Nanobody variants against a bacterial AlpA family transcriptional regulator

The target, an AlpA family transcriptional regulator: MTDTFLRLPKVKQRTGFGRSQIYLLIKQGKFPKQIHIGPNSVAWLDSEVSEWMKERIRLSRNNDTLGQG

The starting nanobody binder: EVQLVESGGGLVQPGRSLTLSCAASGFDSSYKLVGWYRQAPGKQRELVAAIFFSNIEYADSVKGRFTISRDNAKNSIYLQMNSLRPEDTALYYCARINLYDQNNKADVWGQGTQVTVSS

The predicted pose of the binder on its target:
């Protein structure tokens, strides 16, 4: 399977976050960093955004386990 | 079993370099926020460097001297420490950091490797 470049609108759609929150998370080291694909063009790897989403889901569900609630 | 095992610590002279290694097992570290902490005697444990995919962060005290890297094929994380100073003397821990936690709480720790910088 090949990877896909996602532009910001798709990343927003996938994550439900706005531009400023995405860039804040990048600055905090907590979101995959964009790739420069041209002089004024950036994208994110679909695989990395997907793995970020899986990890957020895992951590959220661990906090919601019966042992914690 | 989920484990992190550090190695590469030792006694070095100021100005020299040292590379720490952290071998992960029981999980794939390539998809996690992982990093290095250190604790000097009488001090609180502090985050030194962290890596999440290509996103890298350093503590201000080590910027320009230390480099974190990852070899996903070896499921390993490295800390290259250059221009070492006596104040870098500490027990260095590898950790898996909770991506959700605002205070960088870790959920897996290694046992630590000692770095001593002294003439």
């Amino acid at each position: 399977m090949t990877d896909t470049f996602l532009r910001l609108p798709k990343v927003k759609q996938r994550t439900g976050f706005g531009r400023s929150q995405i860039y804040l998370l990048i600055k905090q080291g907590k979101f995959p960093k964009q790739i420069h694909i041209g002089p004024n063009s950036v994208a994110w790897l679909d695989s990395e955004v997907s793995e970020w989403m899986k990890e957020r889901i895992r951590l959220s569900r661990n906090n919601d386990t019966l042992g914690q609630g | 079993e989920v484990q992190l095992v550090e190695s590469g610590g030792g006694l070095v002279q100021p100005g020299r370099s040292l590379t720490l290694s952290c071998a992960a097992s029981g999980f794939d570290s390539s998809y996690k926020l992982v990093g290095w902490y250190r604790q000097a005697p009488g001090k609180q444990r502090e985050l030194v460097a962290a890596i999440f995919f290509s996103n890298i962060e350093y503590a201000d005290s080590v910027k320009g001297r230390f480099t974190i890297s990852r070899d996903n094929a070896k499921n390993s994380i490295y800390l290259q420490m250059n221009s070492l100073r006596p104040e870098d003397t500490a027990l260095y821990y590898c950790a898996r950091i909770n991506l959700y936690d605002q205070n960088n709480k870790a959920d897996v720790w290694g046992q630590g490797t000692q770095v001593t910088v002294s003439s």

The target's site spans Ile26 to Lys33, where a helix runs into a loop, and a helical face bearing Glu48, Glu51, Trp52, Glu55, Arg56, Arg58 and Leu59. Numbering is sequential along each chain and follows no antibody scheme. All structures and binding outcomes here are computed, and none comes from an experiment.

Each variant is compared with the reference, the best design so far, which is initially the starting nanobody.

What does L99K do in CDR3, where the binder's Leu99 rests against target Lys30, Trp52 and Glu55?

Prediction: The variant is predicted to bind much more weakly, and Leu99 stays. No reliable binding pose emerges. Lysine probably suffers from bringing a charge into a partly nonpolar spot beside the target's positive Lys30.

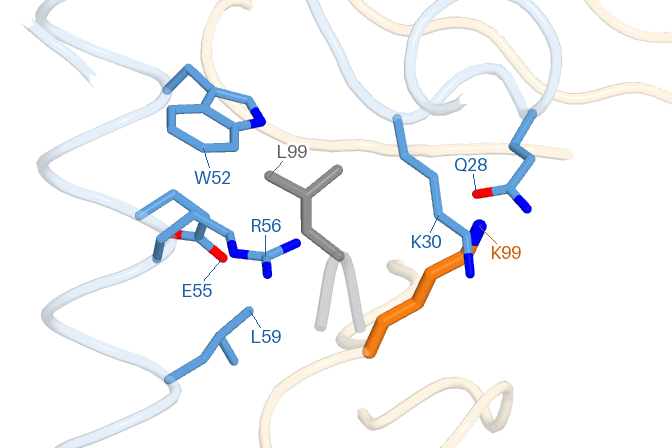
L99K overlaid on the reference pose, with the old side chain gray, the new one orange and target residues, including Lys30, Trp52 and Glu55, blue. These views use one predicted model apiece and draw its polar contacts as dashes; the discussion ignores those that don't recur across predictions.

How does S54L fare in CDR2, where Ser54 only grazes target Lys33?

Prediction: This mutation is predicted to diminish binding greatly and is dropped. The nanobody cannot be placed with confidence. Serine's faint contact does not explain the loss, though the loop may lack room for leucine.

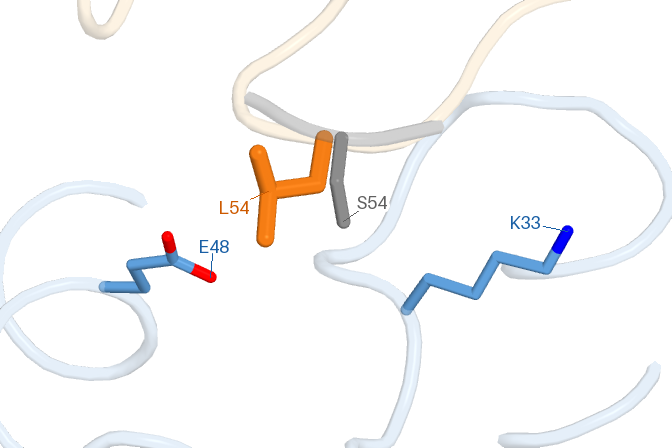
S54L overlaid on the reference pose, with target Lys33 and Glu48.

In CDR1, Tyr31 lies against target Glu51. What follows from Y31K?

Prediction: The variant is predicted to bind much more tightly and becomes the reference. Lys31 keeps the contact with target Glu51 and adds a salt bridge to it. Pairing opposite charges, which tyrosine cannot do, is the likely source of the gain.

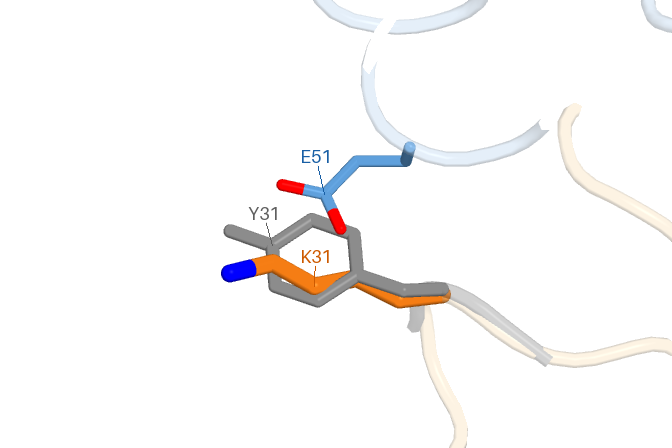
Y31K with target Glu51.

The binder's Arg96, in CDR3, sits near another positive residue, target Arg58. What is the effect of R96G?

Prediction: Binding is predicted to diminish sharply, so Arg96 remains. The variant has no dependable pose. Removing a repulsion might be expected to help, and the contacts leave this result unexplained. Arginine may support the shape of CDR3, or glycine may make the loop too flexible.

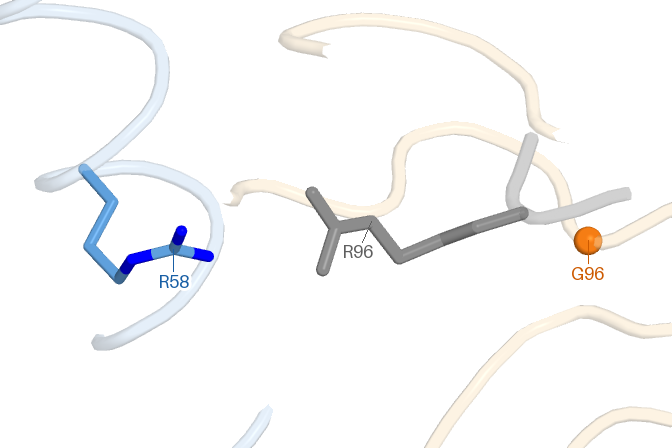
R96G with target Arg58.

What about L99I, given that the reference's Leu99 touches target Lys30 and Glu55?

Prediction: The two designs are predicted to bind about equally, and leucine is retained. Ile99 meets target Trp52, Glu55 and Arg56. Taken with L99K, this suggests that nonpolar character matters more here than the exact branching.

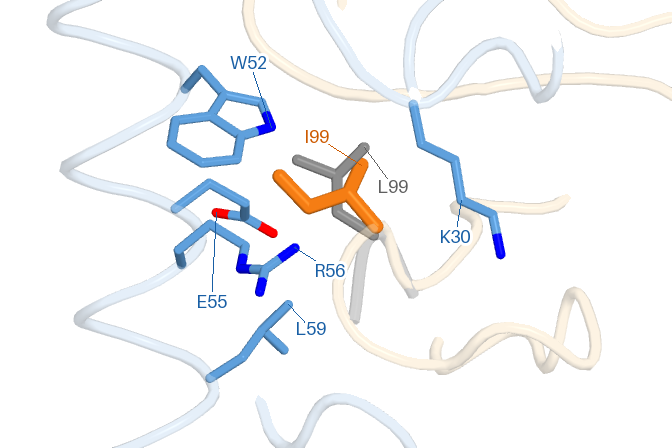
L99I with target Lys30, Trp52, Glu55 and Arg56.

Next along CDR3, Tyr100 leans on target Leu59. How does Y100F compare?

Prediction: Predicted binding is essentially unchanged, and the reference stands. Phe100 contacts target Arg56, Leu59 and Ser60. The two side chains differ only by tyrosine's hydroxyl, which apparently contributes little.

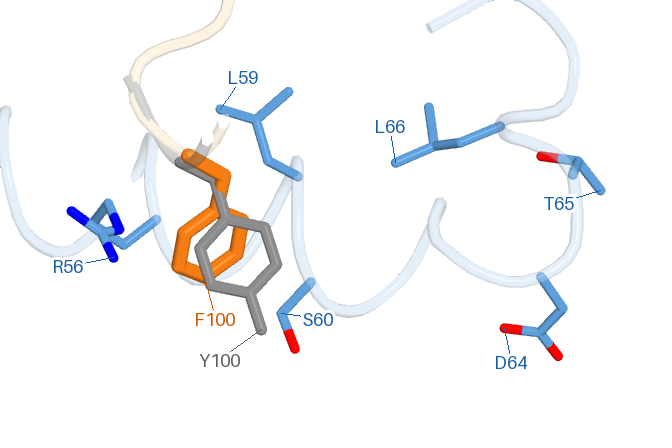
Y100F with target Arg56, Leu59 and Ser60.

Asp107 in CDR3 forms a salt bridge with target Arg58. What happens with D107R?

Prediction: The nanobody is predicted to bind far more weakly, so it keeps Asp107. Its placement on the target becomes uncertain. Reversing the charge probably turns an attraction into a repulsion, where the binder's Lys32 and Arg96 already crowd target Arg58 with positive charge.

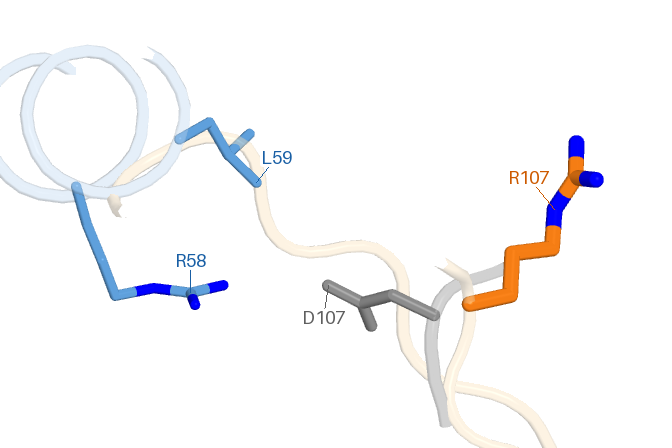
D107R overlaid on the reference pose, with target Arg58 and Leu59.

What does F53N do in CDR2, where Phe53 nestles against target Pro32, Glu48 and Glu51?

Prediction: It is predicted to diminish binding severely and is set aside. No convincing complex is found. A small, polar asparagine probably cannot replace the ring's broad contact with the target's proline and the carbon portions of its glutamates.

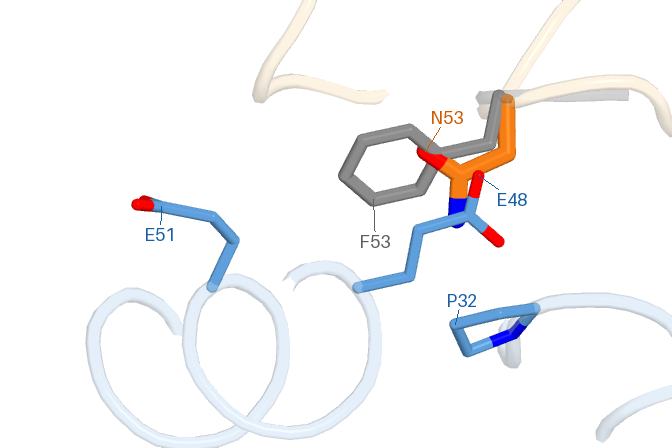
F53N overlaid on the reference pose, with target Pro32, Glu48 and Glu51.

Asn55 in CDR2 hydrogen bonds to the target backbone at Ile26 and Phe31 and touches target Gly29 and Lys33. How does N55D fare?

Prediction: The variant is predicted to bind much more weakly, leaving Asn55 in place. Its pose is unresolved. Aspartate has nearly the same shape as asparagine but lacks the amide's hydrogen bond donor, so it likely faces backbone carbonyls with an unsatisfied negative charge.

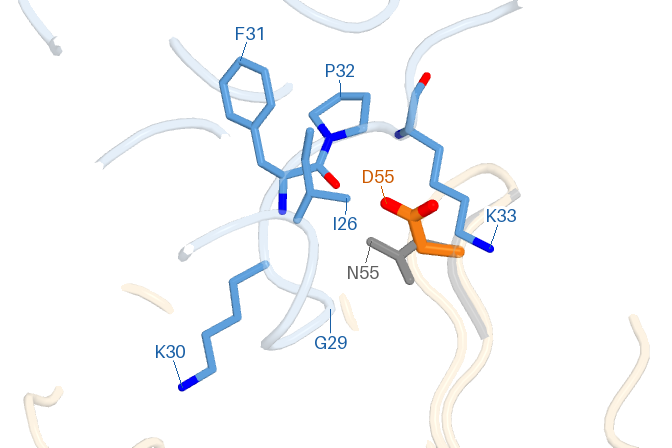
N55D overlaid on the reference pose, with target Ile26, Gly29, Phe31 and Lys33.

And N55E, which replaces the same backbone-binding asparagine with a longer side chain?

Prediction: Glutamate is also predicted to diminish binding greatly and is not adopted. Again there is no trustworthy pose. Extra reach supplies no donor, which supports the idea that this target loop needs the amide.

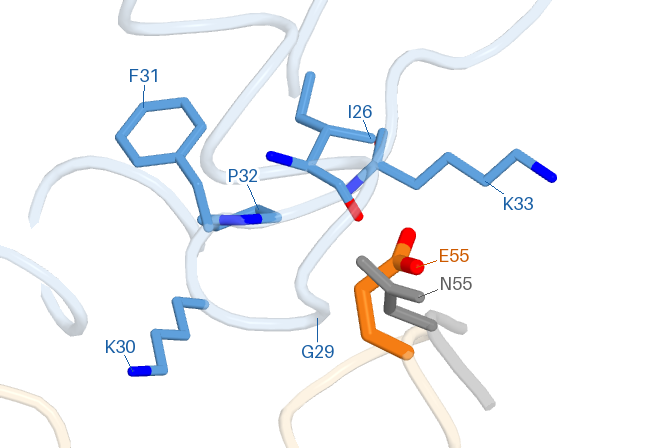
N55E with target Ile26, Gly29, Phe31 and Lys33.

What comes of F53H, which changes the binder's ring lying on target Pro32, Glu48 and Glu51?

Prediction: This variant is predicted to bind far more weakly, and Phe53 stays. His53 touches the same target residues. Elsewhere, binder Ser54 gains a hydrogen bond to the backbone of target Lys33 and binder Leu99 reaches target Arg56, while binder Leu33 loses target Lys30. These shifts do not account for so large a drop. As with asparagine, the likely fault is a smaller, more polar side chain.

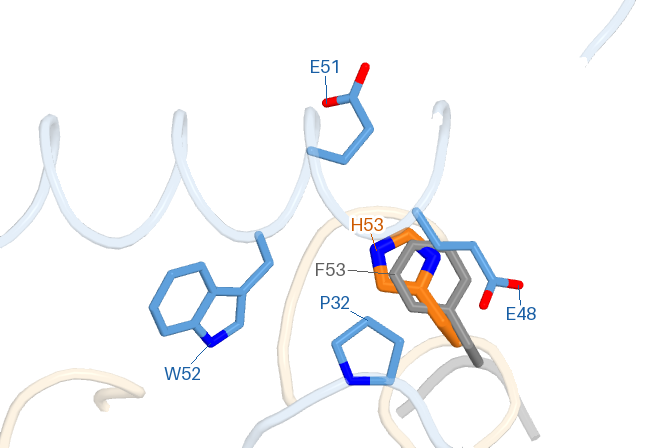
F53H with target Pro32, Glu48, Glu51 and Trp52.

Phe52 in CDR2 fits among target Lys30, Phe31, Pro32 and Trp52. What is the effect of F52K?

Prediction: Binding is predicted to diminish steeply, and the mutation is discarded. No bound arrangement is credible. Lysine probably gives up the ring's fit in this largely hydrophobic patch while placing a positive charge near target Lys30.

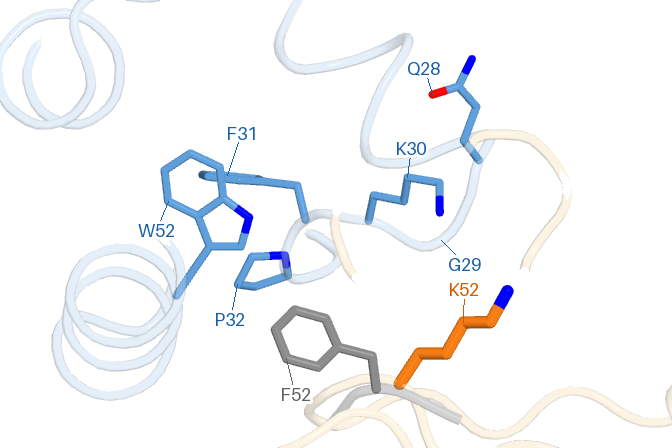
F52K with target Lys30, Phe31, Pro32 and Trp52.

How does K31F compare, given the salt bridge between the binder's Lys31 and target Glu51?

Prediction: With phenylalanine the nanobody is predicted to bind much more weakly, so Lys31 is kept. The variant cannot be positioned reliably. Like the original tyrosine, phenylalanine offers no charge to pair with the glutamate, which plausibly explains at least part of the loss.

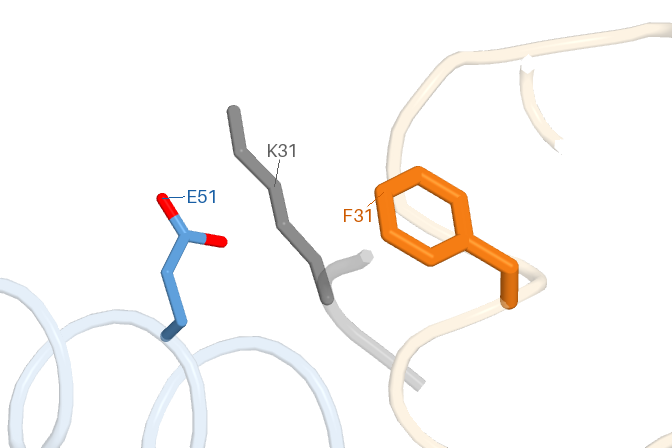
K31F overlaid on the reference pose, with target Glu51.

Gln102 in CDR3 just brushes target Lys30. What does Q102P do?

Prediction: The variant is predicted to bind about as tightly as the reference and is not carried forward. Pro102 makes the same glancing contact. The position seems peripheral, and the loop appears to tolerate proline's restricted backbone.

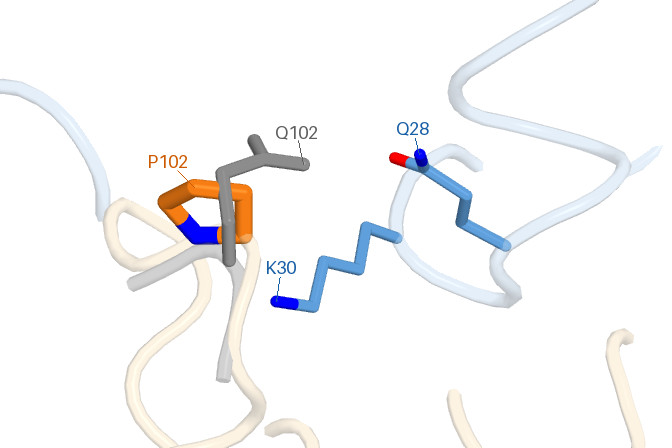
Q102P with target Gln28 and Lys30.

What happens with E57N in CDR2, where Glu57 lightly contacts target Ile26, Lys27 and Gly29?

Prediction: The mutation is predicted to boost binding and joins Y31K in the reference. Asn57 only skims target Lys27, Gln28 and Gly29, so the contacts offer no clear cause. A neutral amide may sit more comfortably than a carboxylate near the backbone carbonyls at the end of this target helix.

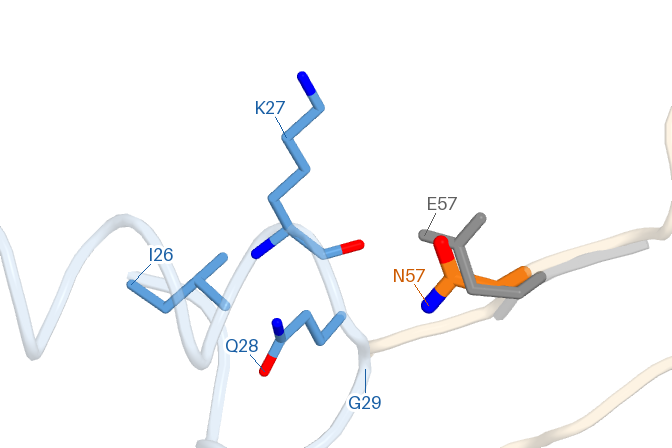
E57N with target Ile26, Lys27, Gln28 and Gly29.

In this reference, binder Lys31 still pairs with target Glu51. What follows from K31E?

Prediction: The variant is predicted to bind more weakly, and lysine stays. Glu31 still touches target Glu51, but like charges now face each other, the probable cause. Binder Lys32 also ceases to lie close to target Arg58. The contacts do not settle why this loss is milder than that of K31F, which is made on an earlier reference.

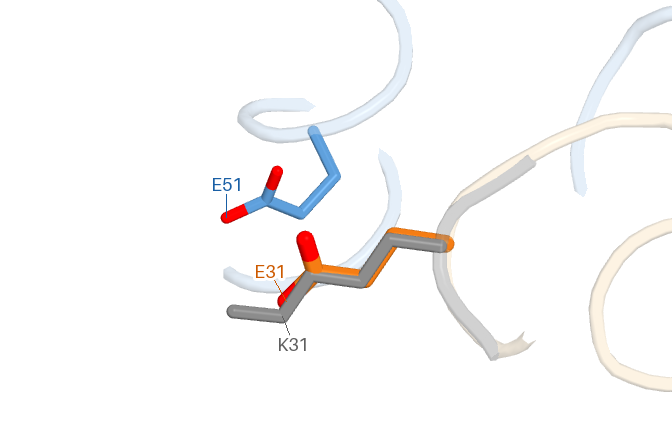
K31E with target Glu51.

The binder's Tyr100 now lies against target Arg56 and Leu66. How does Y100A fare?

Prediction: Alanine is predicted to boost binding, and this variant becomes the reference. Ala100 keeps only the contact with target Arg56. Binder Asn57 gains a hydrogen bond to the backbone of target Lys27 and binder Leu99 meets target Trp52, while binder Leu33 loses target Lys30. Since phenylalanine behaves like tyrosine here, removing the ring's bulk may be what lets other residues settle closer.

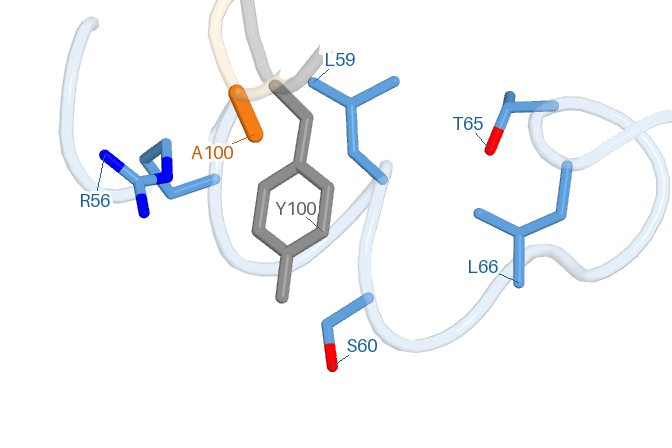
Y100A with target Arg56, Leu59 and Leu66.

The best design overall carries Y31K, E57N and Y100A and is predicted to bind much more tightly than the starting nanobody, in a confidently modelled complex.

Its sequence: EVQLVESGGGLVQPGRSLTLSCAASGFDSSKKLVGWYRQAPGKQRELVAAIFFSNINYADSVKGRFTISRDNAKNSIYLQMNSLRPEDTALYYCARINLADQNNKADVWGQGTQVTVSS

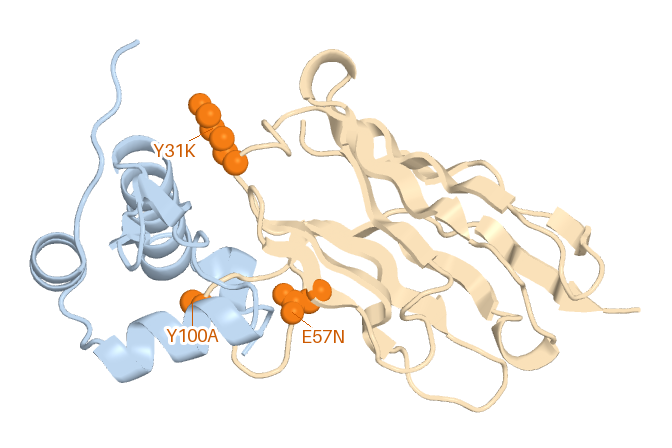
The whole final complex, with the target pale blue, the binder pale orange and the side chains changed by Y31K, E57N and Y100A as orange spheres.

Against this target, the predictions favor a hydrophobic center. The binder's Phe52 and Phe53 cover the patch around target Pro32, and an aliphatic residue at binder position 99, leucine or isoleucine, lies by target Trp52 and Glu55. Along the target's helical face they favor matched charges: binder Lys31 with target Glu51, and binder Asp107 with target Arg58. Binder Lys32 also pairs with target Glu55, though no variant tests it.

For the target backbone from Ile26 to Phe31, the predictions favor neutral amides, with asparagine at binder positions 55 and 57. Binder Asp101 and Asn104 hydrogen bond to target Lys30, and binder Asn98 touches target Leu59, but their contributions are likewise untested. Small side chains are preferred at binder positions 54 and 100, and Arg96 is favored over glycine despite the like charge nearby.

The changes to avoid in the binder, by these predictions, are lysine at 52 or 99, smaller polar residues at 53, acids at 55 or 57, leucine at 54, glycine at 96, and anything that breaks the charge pairing at 31 or 107.